Client: Which surface of the target does this nanobody cover? The target is a nucleoside triphosphate pyrophosphatase from Actinomycetaceae.

Target sequence: MSESPALSRGNHGEASTVLVLASASPARAKTLRAAGIEPLIRVSNADEDAVLAQFENSGSANQAAQKVMALAKVKAGSVAQALSATEIFEFARQQGMPAPSSIIVVGCDSMLEVNGALVGKPHSPEVAARRIRELSRNDVVLHTGHAITLLRIDYDSAVSLGSSNGSPNGLTVLETRYDSCATTVHFGELDEDEIHAYVATGEPLEVAGAFTIDSLGGPFIEGVTGDPHSVVGISLPLLRRIIKDLGVFWPSLWNK

Starting nanobody: QVQLQESGGGLVQAGGSLRLSCAASGSINIYYESGWYRQAPGKQREFVAISKDGGTLYAGSVKGRFTISRDNAKNTVYLQMNSLEPEDTAVYYCNVWDNKKHYWGQGTQVTVSA

Predicted starting complex, target first:
């Protein structure tokens, strides 16, 4: 019996890439899934305050691109060091995918610039309401850093109790690349009743900048300048460019 | 219908050896990706060894003791298990990737007595 290679394999031979998302963000995972990519989620334990303390004014929008890139790099690096070939193979099996040819770890971090300051998640309804008043009739900038770490599976030497040089458990870090994007969000006016109703939903408390473009916050946004994907915390065009520069075929990420 | 047929399990004393075999039906090609997994009682199934496109990878817990191999002419995957320890006691499953899916054997019990 002969087997048809085309039936068992896609373009580029048997290329399959596992994307590991080093983020707990549901919006980022949703964006990847809509693009046909099922991510393996691994939450980073990176100390964000320690990373930002390396900058002279961590709360200022000065060096915003550098700050979000630094956070993204630490998240991707932390997750990459903790991965094992075992969990990659189990994930691929569960998704009906072959063992991957490539593994990429994606770190992302977003910060909203409002009037020269970088703001994070509001942690109370009162802070959320105050933040939304600042957004009303304002142009604000969402900065998102992306870091992509490429790993190789160490076939032929992967079972090693003494894995050397920072790639434990059958994987070797090959390269990390990073970049940032900035998208301007043009807010319409919100009146006090709208602000209170939106805050009462709880949605603004769970996101940096106290709003979502792709859910209940959408009607309050009159437009964006730049990559609209990045307002949810991940830029698919930027991600694709970096991944292609690393030599990874983007369709090898599709879970189909 | 059995598409992967495992054999070679059994009871062995610590320090002993076993060789597992996984014969694939002619409709499944073991050449591209074949492997072994195991599941001890009350534990998650874990990776043991994989052979993919001429390369091999082993779990750290079996490194140096287990060897995956294959005979393409017989369409058969093997796991040679040496220096067995009680912690190796598990049901061992063969897995083959072909035809855009994973095929699994029914499992073979390996029991290592102290």
């Amino acid at each position: 019996m002969s087997e048809s290679p085309a039936l068992s394999r896609g373009n580029h031979g048997e290329a399959s890439t596992v994307l590991v998302l080093a983020s707990a963000s549901p919006a980022r995972a949703k964006t990847l899934r809509a693009a046909g990519i099922e991510p393996l989620i691994r939450v980073s334990n990176a100390d964000e305050d320690a990373v930002l303390a390396q900058f002279e004014n961590s709360g200022s929008a000065n060096q915003a691109a550098q700050k979000v890139m630094a956070l993204a790099k630490v998240k991707a690096g932390s997750v990459a060091q903790a991965l094992s070939a075992t969990e990659i193979f189990e994930f691929a099996r569960q998704q009906g995918m072959p063992a991957p040819s490539s593994i990429i770890v994606v770190g992302c971090d977003s910060m909203l610039e409002v009037n020269g300051a970088l703001v994070g998640k509001p942690h109370s309804p009162e802070v959320a309401a105050r933040r939304i008043r600042e957004l009303s009739r304002n142009d604000v900038v969402l900065h998102t850093g992306h870091a992509i770490t490429l790993l190789r599976i160490d076939y032929d030497s992967a079972v090693s109790l003494g894995s050397s040089n920072g790639s434990p458990n059958g994987l070797t870090v090959l390269e990390t690349r990073y970049d940032s994007c900035a998208t301007t969000v043009h807010f319409g006016e919100l009146d006090e009743d709208e602000i209170h109703a939106y805050v009462a939903t709880g949605e603004p408390l769970e996101v940096a900048g106290a709003f979502t473009i792709d859910s209940l916050g959408g009607p309050f946004i009159e437009g964006v300048t730049g990559d609209p994907h990045s307002v949810v915390g991940i830029s698919l065009p930027l991600l694709r460019r970096i991944i292609k520069d690393l030599g990874v075929f983007w369709p090898s990420l599709w879970n189909k | 219908q059995v598409q992967l047929q495992e054999s070679g399990g059994g009871l062995v004393q610590a320090g002993g050896s076993l060789r597992l075999s996984c014969a694939a039906s002619g409709s499944i090609n073991i050449y591209y990706e074949s492997g072994w997994y195991r599941q001890a009682p009350g534990k998650q199934r874990e990776f043991v060894a994989i052979s993919k496109d001429g390369g091999t990878l082993y779990a750290g817990s079996v490194k140096g003791r287990f060897t995956i191999s294959r005979d393409n002419a017989k369409n058969t995957v093997y796991l040679q298990m040496n220096s067995l320890e009680p912690e190796d006691t598990a049901v061992y499953y063969c897995n083959v990737w072909d035809n855009k899916k994973h095929y699994w054997g029914q499992g073979t019990q390996v029991t290592v007595s102290a």

Consultant: It covers a helix bearing target Phe89 and Arg93, the following loop from Gly96 to Ala99, and another loop around Tyr155 and Asp156. Numbering runs sequentially along each chain, with no antibody scheme. The structures, and every verdict on whether binding rises, falls or holds, are computed rather than measured.

Client: What does the swap N99H do in CDR3?

Consultant: It comes out far behind the starting nanobody in the prediction. Binder Asn99 only grazes target Ser8, yet with histidine the nanobody has no reliable placement. So faint a contact doesn't explain the loss.

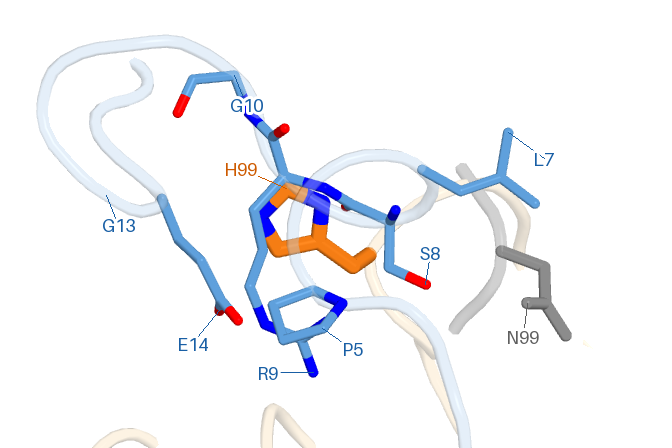
N99H laid onto the earlier pose, with the old side chain gray, the new one orange, and target residues including Ser8 and Arg9 blue. In every panel, a dashed line is a polar contact in that particular model; some don't hold up in repeat predictions, and the text doesn't count them.

Client: How about E33D+I50E?

Consultant: That design falls far behind, with no dependable pose. Binder Glu33 in CDR1 lies against target Pro98 and Ala99 and hydrogen-bonds to the Ala99 backbone, while Ile50 in CDR2 rests on target Phe89. Aspartate may be too short for that bond, and glutamate may put a charge against a hydrophobic ring, but the two effects can't be separated.

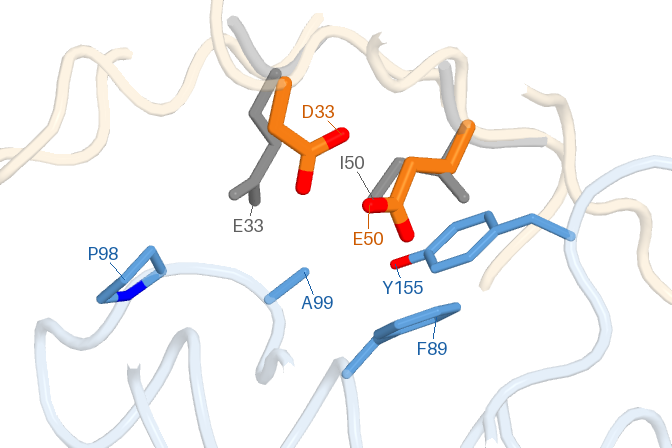
E33D+I50E laid onto the earlier pose, near target Phe89, Pro98 and Ala99.

Client: And K52Y, in CDR2?

Consultant: The prediction puts it far behind. Binder Lys52 touches target Ala99 and Tyr155 and hydrogen-bonds to the Ala99 backbone. With tyrosine no convincing complex emerges, perhaps because a rigid ring fits poorly where a slender, flexible chain lies.

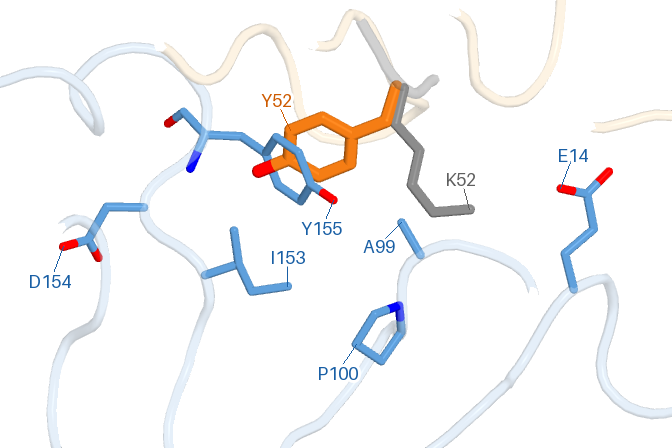
K52Y laid onto the earlier pose, near target Ala99 and Tyr155.

Client: What happens with K52F?

Consultant: It also comes out far behind, its placement uncertain. Phenylalanine lacks tyrosine's hydroxyl, so the likely trouble is the ring itself or the loss of lysine's charged tip.

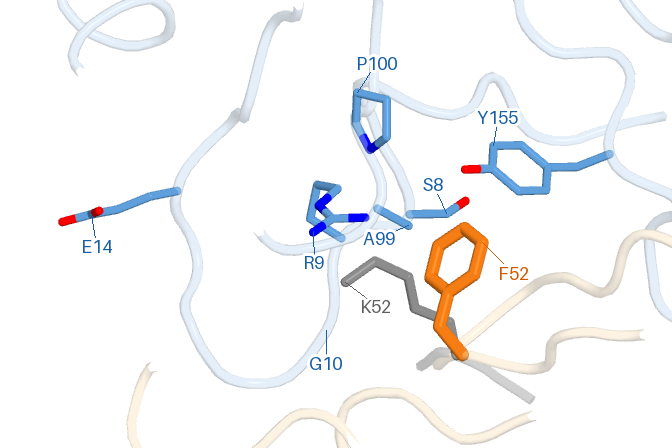
K52F with target Ala99, Pro100 and Tyr155.

Client: How does G26V fare in CDR1?

Consultant: It comes out behind. Neither residue keeps a contact with the target, but the pose shifts and binder Trp97 loses its contacts with target Gly96 and Met97. Glycine may allow a loop shape that branched valine resists.

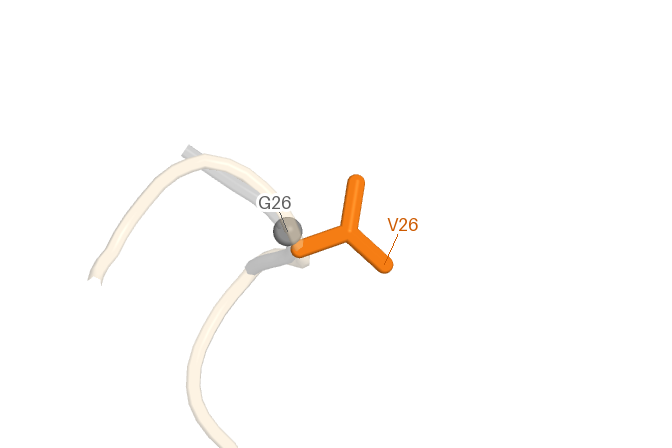
The G26V site, with the old binder laid onto the new pose.

Client: What about K100R in CDR3?

Consultant: It comes out about level and isn't kept. Binder Lys100 brushes target Gly96, whereas arginine brushes target Lys256. Elsewhere, target Arg93 gains a salt bridge with binder Glu33 and no longer sits near the like charge of binder Arg45. Both changes look favorable, yet bring no clear predicted gain.

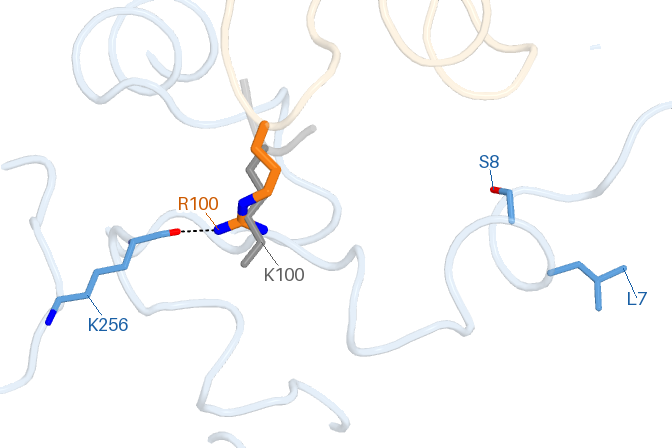
K100R with target Leu7, Ser8 and Lys256.

Client: And Y32S, in CDR1?

Consultant: This one comes out ahead in the prediction and becomes the working design, the base for further swaps. Binder Tyr32 leans on target Arg9, while serine has no lasting contact. The contacts don't explain the gain, though they suggest that the one with Arg9 is dispensable.

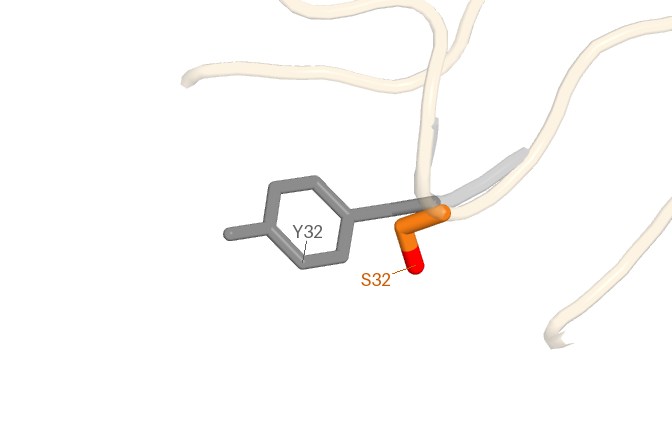
The Y32S site, with the old binder laid onto the new pose.

Client: What does G55N+W97L do on that background?

Consultant: It lands far behind the working design. In CDR2, Gly55 skims target Tyr155 and Asp156, and asparagine settles against Tyr155. In CDR3, Trp97 spans target Gly96, Met97 and Pro98, but leucine reaches only Pro98. That lost coverage may outweigh a hydrogen bond regained between binder Lys52 and the target Ala99 backbone, although neither swap is isolated.

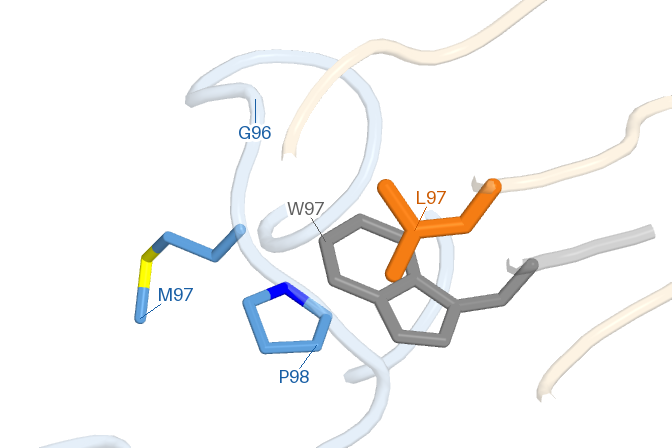
W97L with target Gly96, Met97 and Pro98.

Client: How does L57R+N95G compare?

Consultant: It comes out far behind, without a trustworthy pose. Binder Leu57 in CDR2 sits against target Phe89 and Tyr155, an aromatic patch that may suit a charged arginine poorly. Binder Asn95 hardly meets target Arg93, but glycine there could loosen the base of CDR3. Either swap could be responsible.

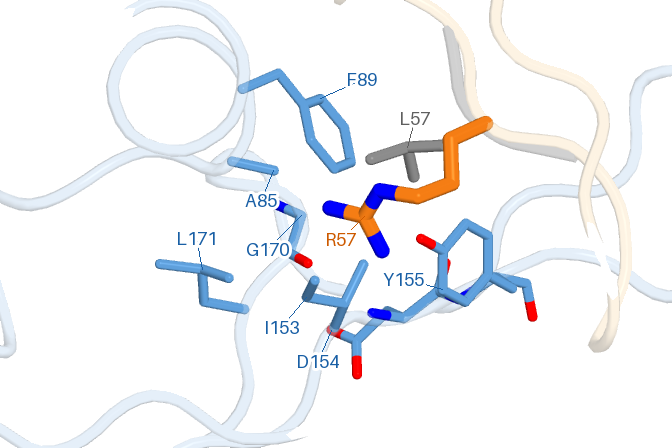
L57R laid onto the earlier pose, near target Ala85, Phe89 and Tyr155.

Client: What about K52W?

Consultant: It is far behind in the prediction. Lysine's contacts with target Ala99 and Tyr155 give way to a complex that can't be placed with confidence. Tyrosine, phenylalanine and tryptophan all behave this way, which suggests the site doesn't accommodate a bulky ring.

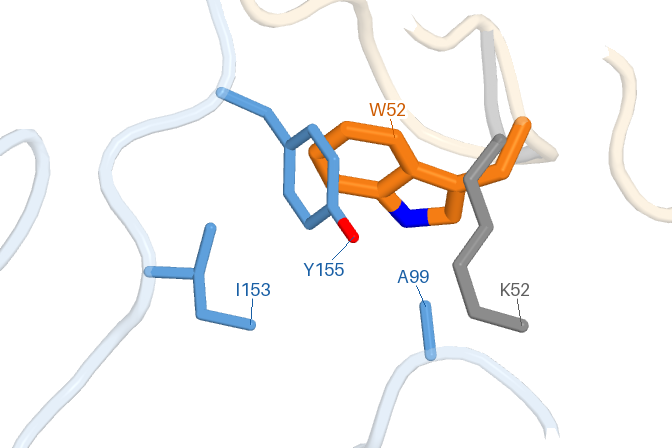
K52W laid onto the earlier pose, near target Ala99, Ile153 and Tyr155.

Client: And G55F?

Consultant: That design comes out behind. Phenylalanine presses against target Tyr155, Asp156 and Ser157, where glycine makes only glancing contact, so touching more isn't enough. A purely hydrophobic ring may be a poor partner for the polar aspartate and serine.

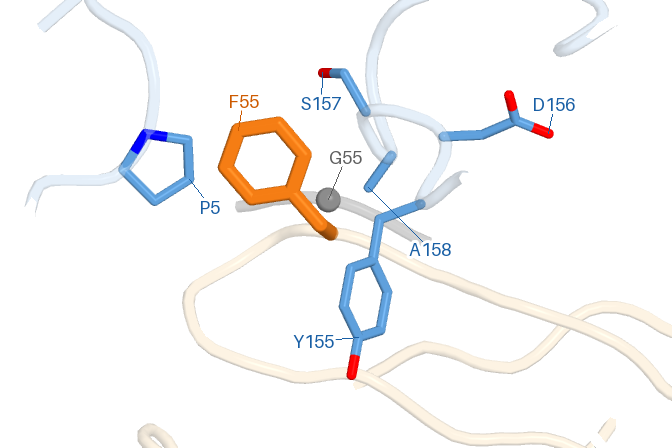
G55F with target Tyr155, Asp156 and Ser157.

Client: Where does K52I+W97F end up?

Consultant: Behind the working design. Binder Ile52 keeps target Tyr155 but loses Ala99, and binder Phe97 keeps target Met97 and Pro98 but loses Gly96. A hydrogen bond from framework Tyr37 to target Arg93 also disappears. Both replacements have less reach, which may matter, but their separate costs are unknown.

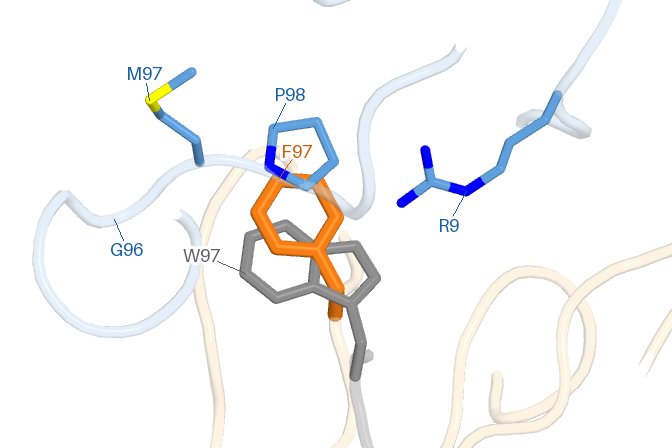
W97F with target Gly96, Met97 and Pro98.

Client: What is the verdict on I50W+G55L?

Consultant: It comes out far behind. Binder Trp50 extends beyond isoleucine's partner, target Phe89, to Ala99 and Tyr155, and binder Leu55 also meets Tyr155. Meanwhile, binder Glu33 loses its contact with target Pro98, binder Lys52 its contact with target Ala99, and binder Tyr37 its hydrogen bond to target Arg93. Tryptophan may crowd its neighbors, though leucine could contribute to the loss.

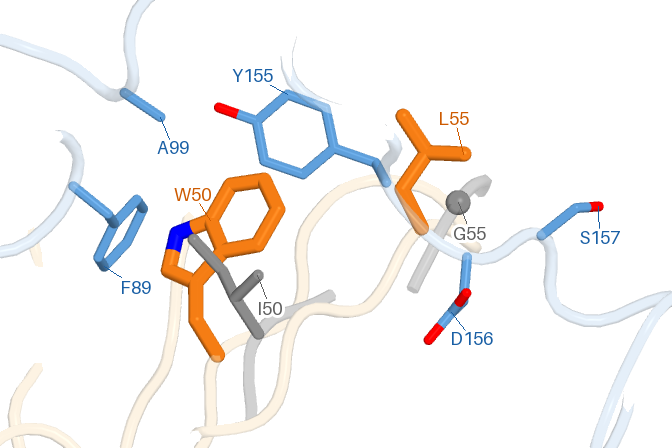
I50W+G55L with target Phe89, Ala99 and Tyr155.

Client: How about L57F+K100G?

Consultant: The pair comes out ahead, and both swaps join Y32S in the working design. Binder Phe57 retains leucine's contacts with target Phe89 and Tyr155 and adds Ala85, Asp154 and Gly170. Binder position 100 has no persistent contact before or after. A ring filling the space between helix and loop is the likelier explanation, but no design separates it from the glycine.

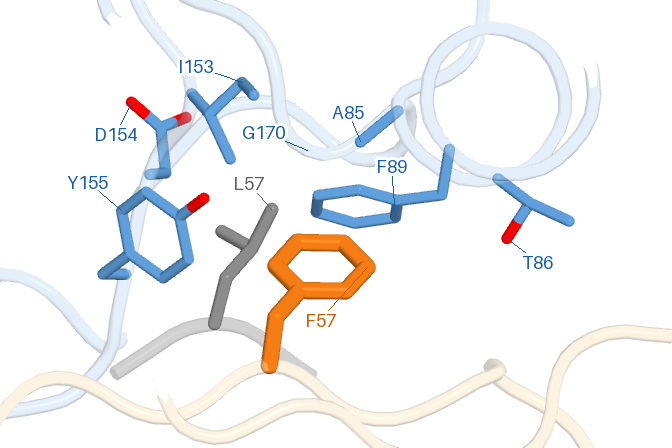
L57F with target Ala85, Phe89, Asp154, Tyr155 and Gly170.

Client: What does E33P+H102I do?

Consultant: It drops far behind in the prediction, and no reliable pose remains. Binder Glu33 hydrogen-bonds to the backbone of target Ala99. His102 in CDR3 does the same with target Met97 while lying against it and Gly96. Neither new side chain can form such a bond, so the pair plausibly removes anchors on this loop. Proline may also distort CDR1.

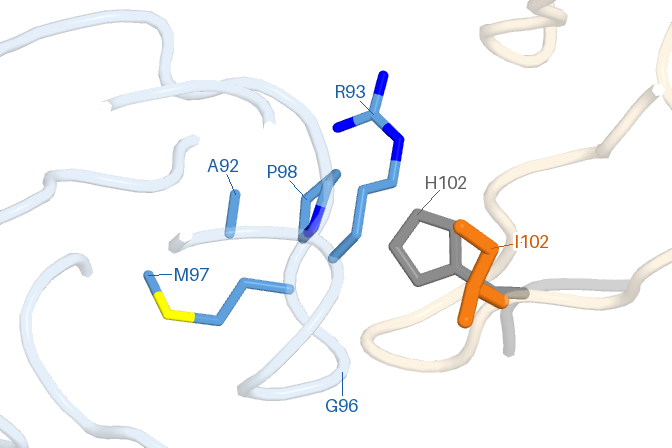
H102I laid onto the earlier pose, near target Arg93, Gly96 and Met97.

Client: And G55R?

Consultant: It comes out ahead and enters the working design. Glycine only skims target Tyr155, Asp156 and Ser157, whereas arginine rests against the first two. Neighboring binder Thr56 also gains hydrogen bonds to target Asp156. Arginine's long stem and positive tip may suit an aromatic residue beside an acidic one, although no salt bridge is modelled.

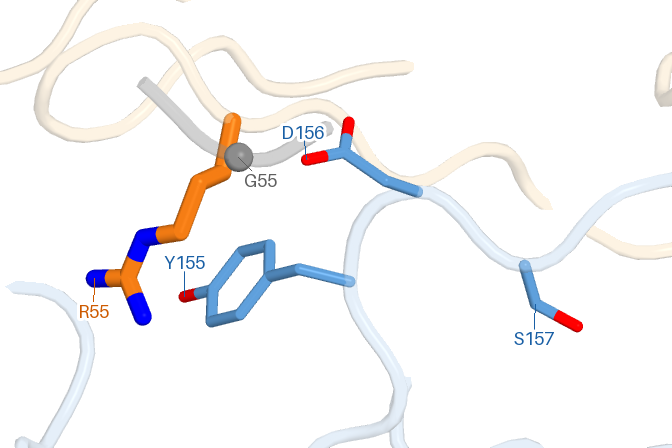
G55R with target Tyr155, Asp156 and Ser157.

Client: What about R55H?

Consultant: The prediction has it about level, so arginine stays. Histidine keeps target Tyr155 and trades the Asp156 contact for one with Ser157, including a hydrogen bond. Its ring is tolerated, which suggests polarity is what phenylalanine lacks here, though that swap belongs to an earlier background.

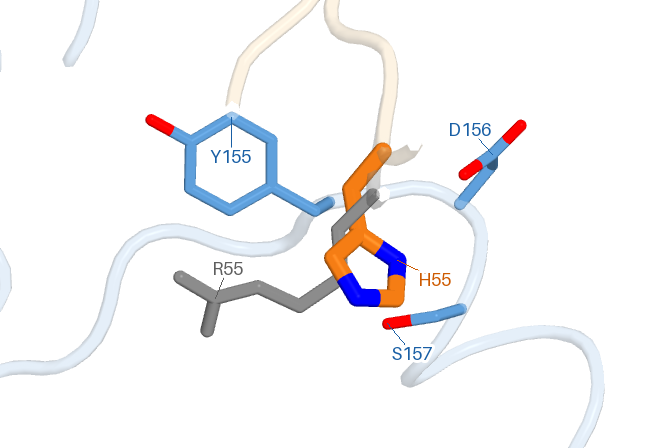
R55H with target Tyr155, Asp156 and Ser157.

Client: Which design is best overall?

Consultant: Y32S+G55R+L57F+K100G, which comes out far ahead of the starting nanobody and has a confidently predicted interface.

Its sequence: QVQLQESGGGLVQAGGSLRLSCAASGSINIYSESGWYRQAPGKQREFVAISKDGRTFYAGSVKGRFTISRDNAKNTVYLQMNSLEPEDTAVYYCNVWDNGKHYWGQGTQVTVSA

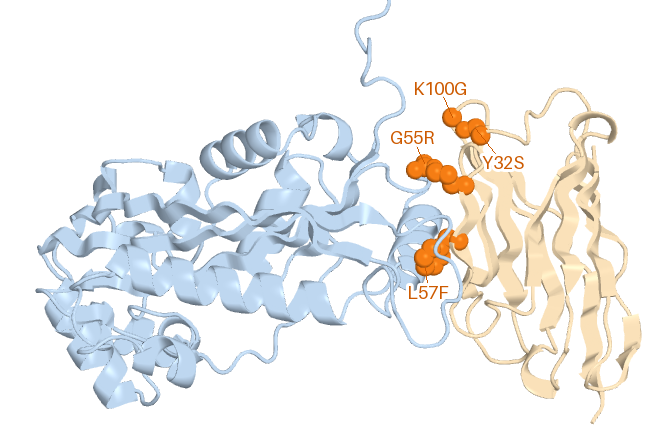
The whole final complex, with the target pale blue, the binder pale orange, and the side chains changed by Y32S+G55R+L57F+K100G as orange spheres.

Client: So what does this target want from a binder?

Consultant: The predictions favor hydrophobic cover over target Phe89, supplied by binder Phe47, Ile50 and Phe57, with the last also reaching target Tyr155. Beside target Tyr155 and Asp156, they favor arginine or histidine at binder position 55, with Thr56 supplying hydrogen bonds. Along the target loop from Gly96 to Ala99, they favor keeping the binder's flexible Lys52, its broad Trp97, and Glu33 and His102, which bond to the target backbone. Binder positions 32 and 100 can be small.

They disfavor aromatic rings at binder position 52, phenylalanine at 55, valine at 26 and histidine at 99. Less certainly, since the evidence comes from paired swaps, they disfavor charge at 50 or 57, great bulk at 50, a smaller side chain at 97, and giving up the hydrogen bonds at 33 and 102.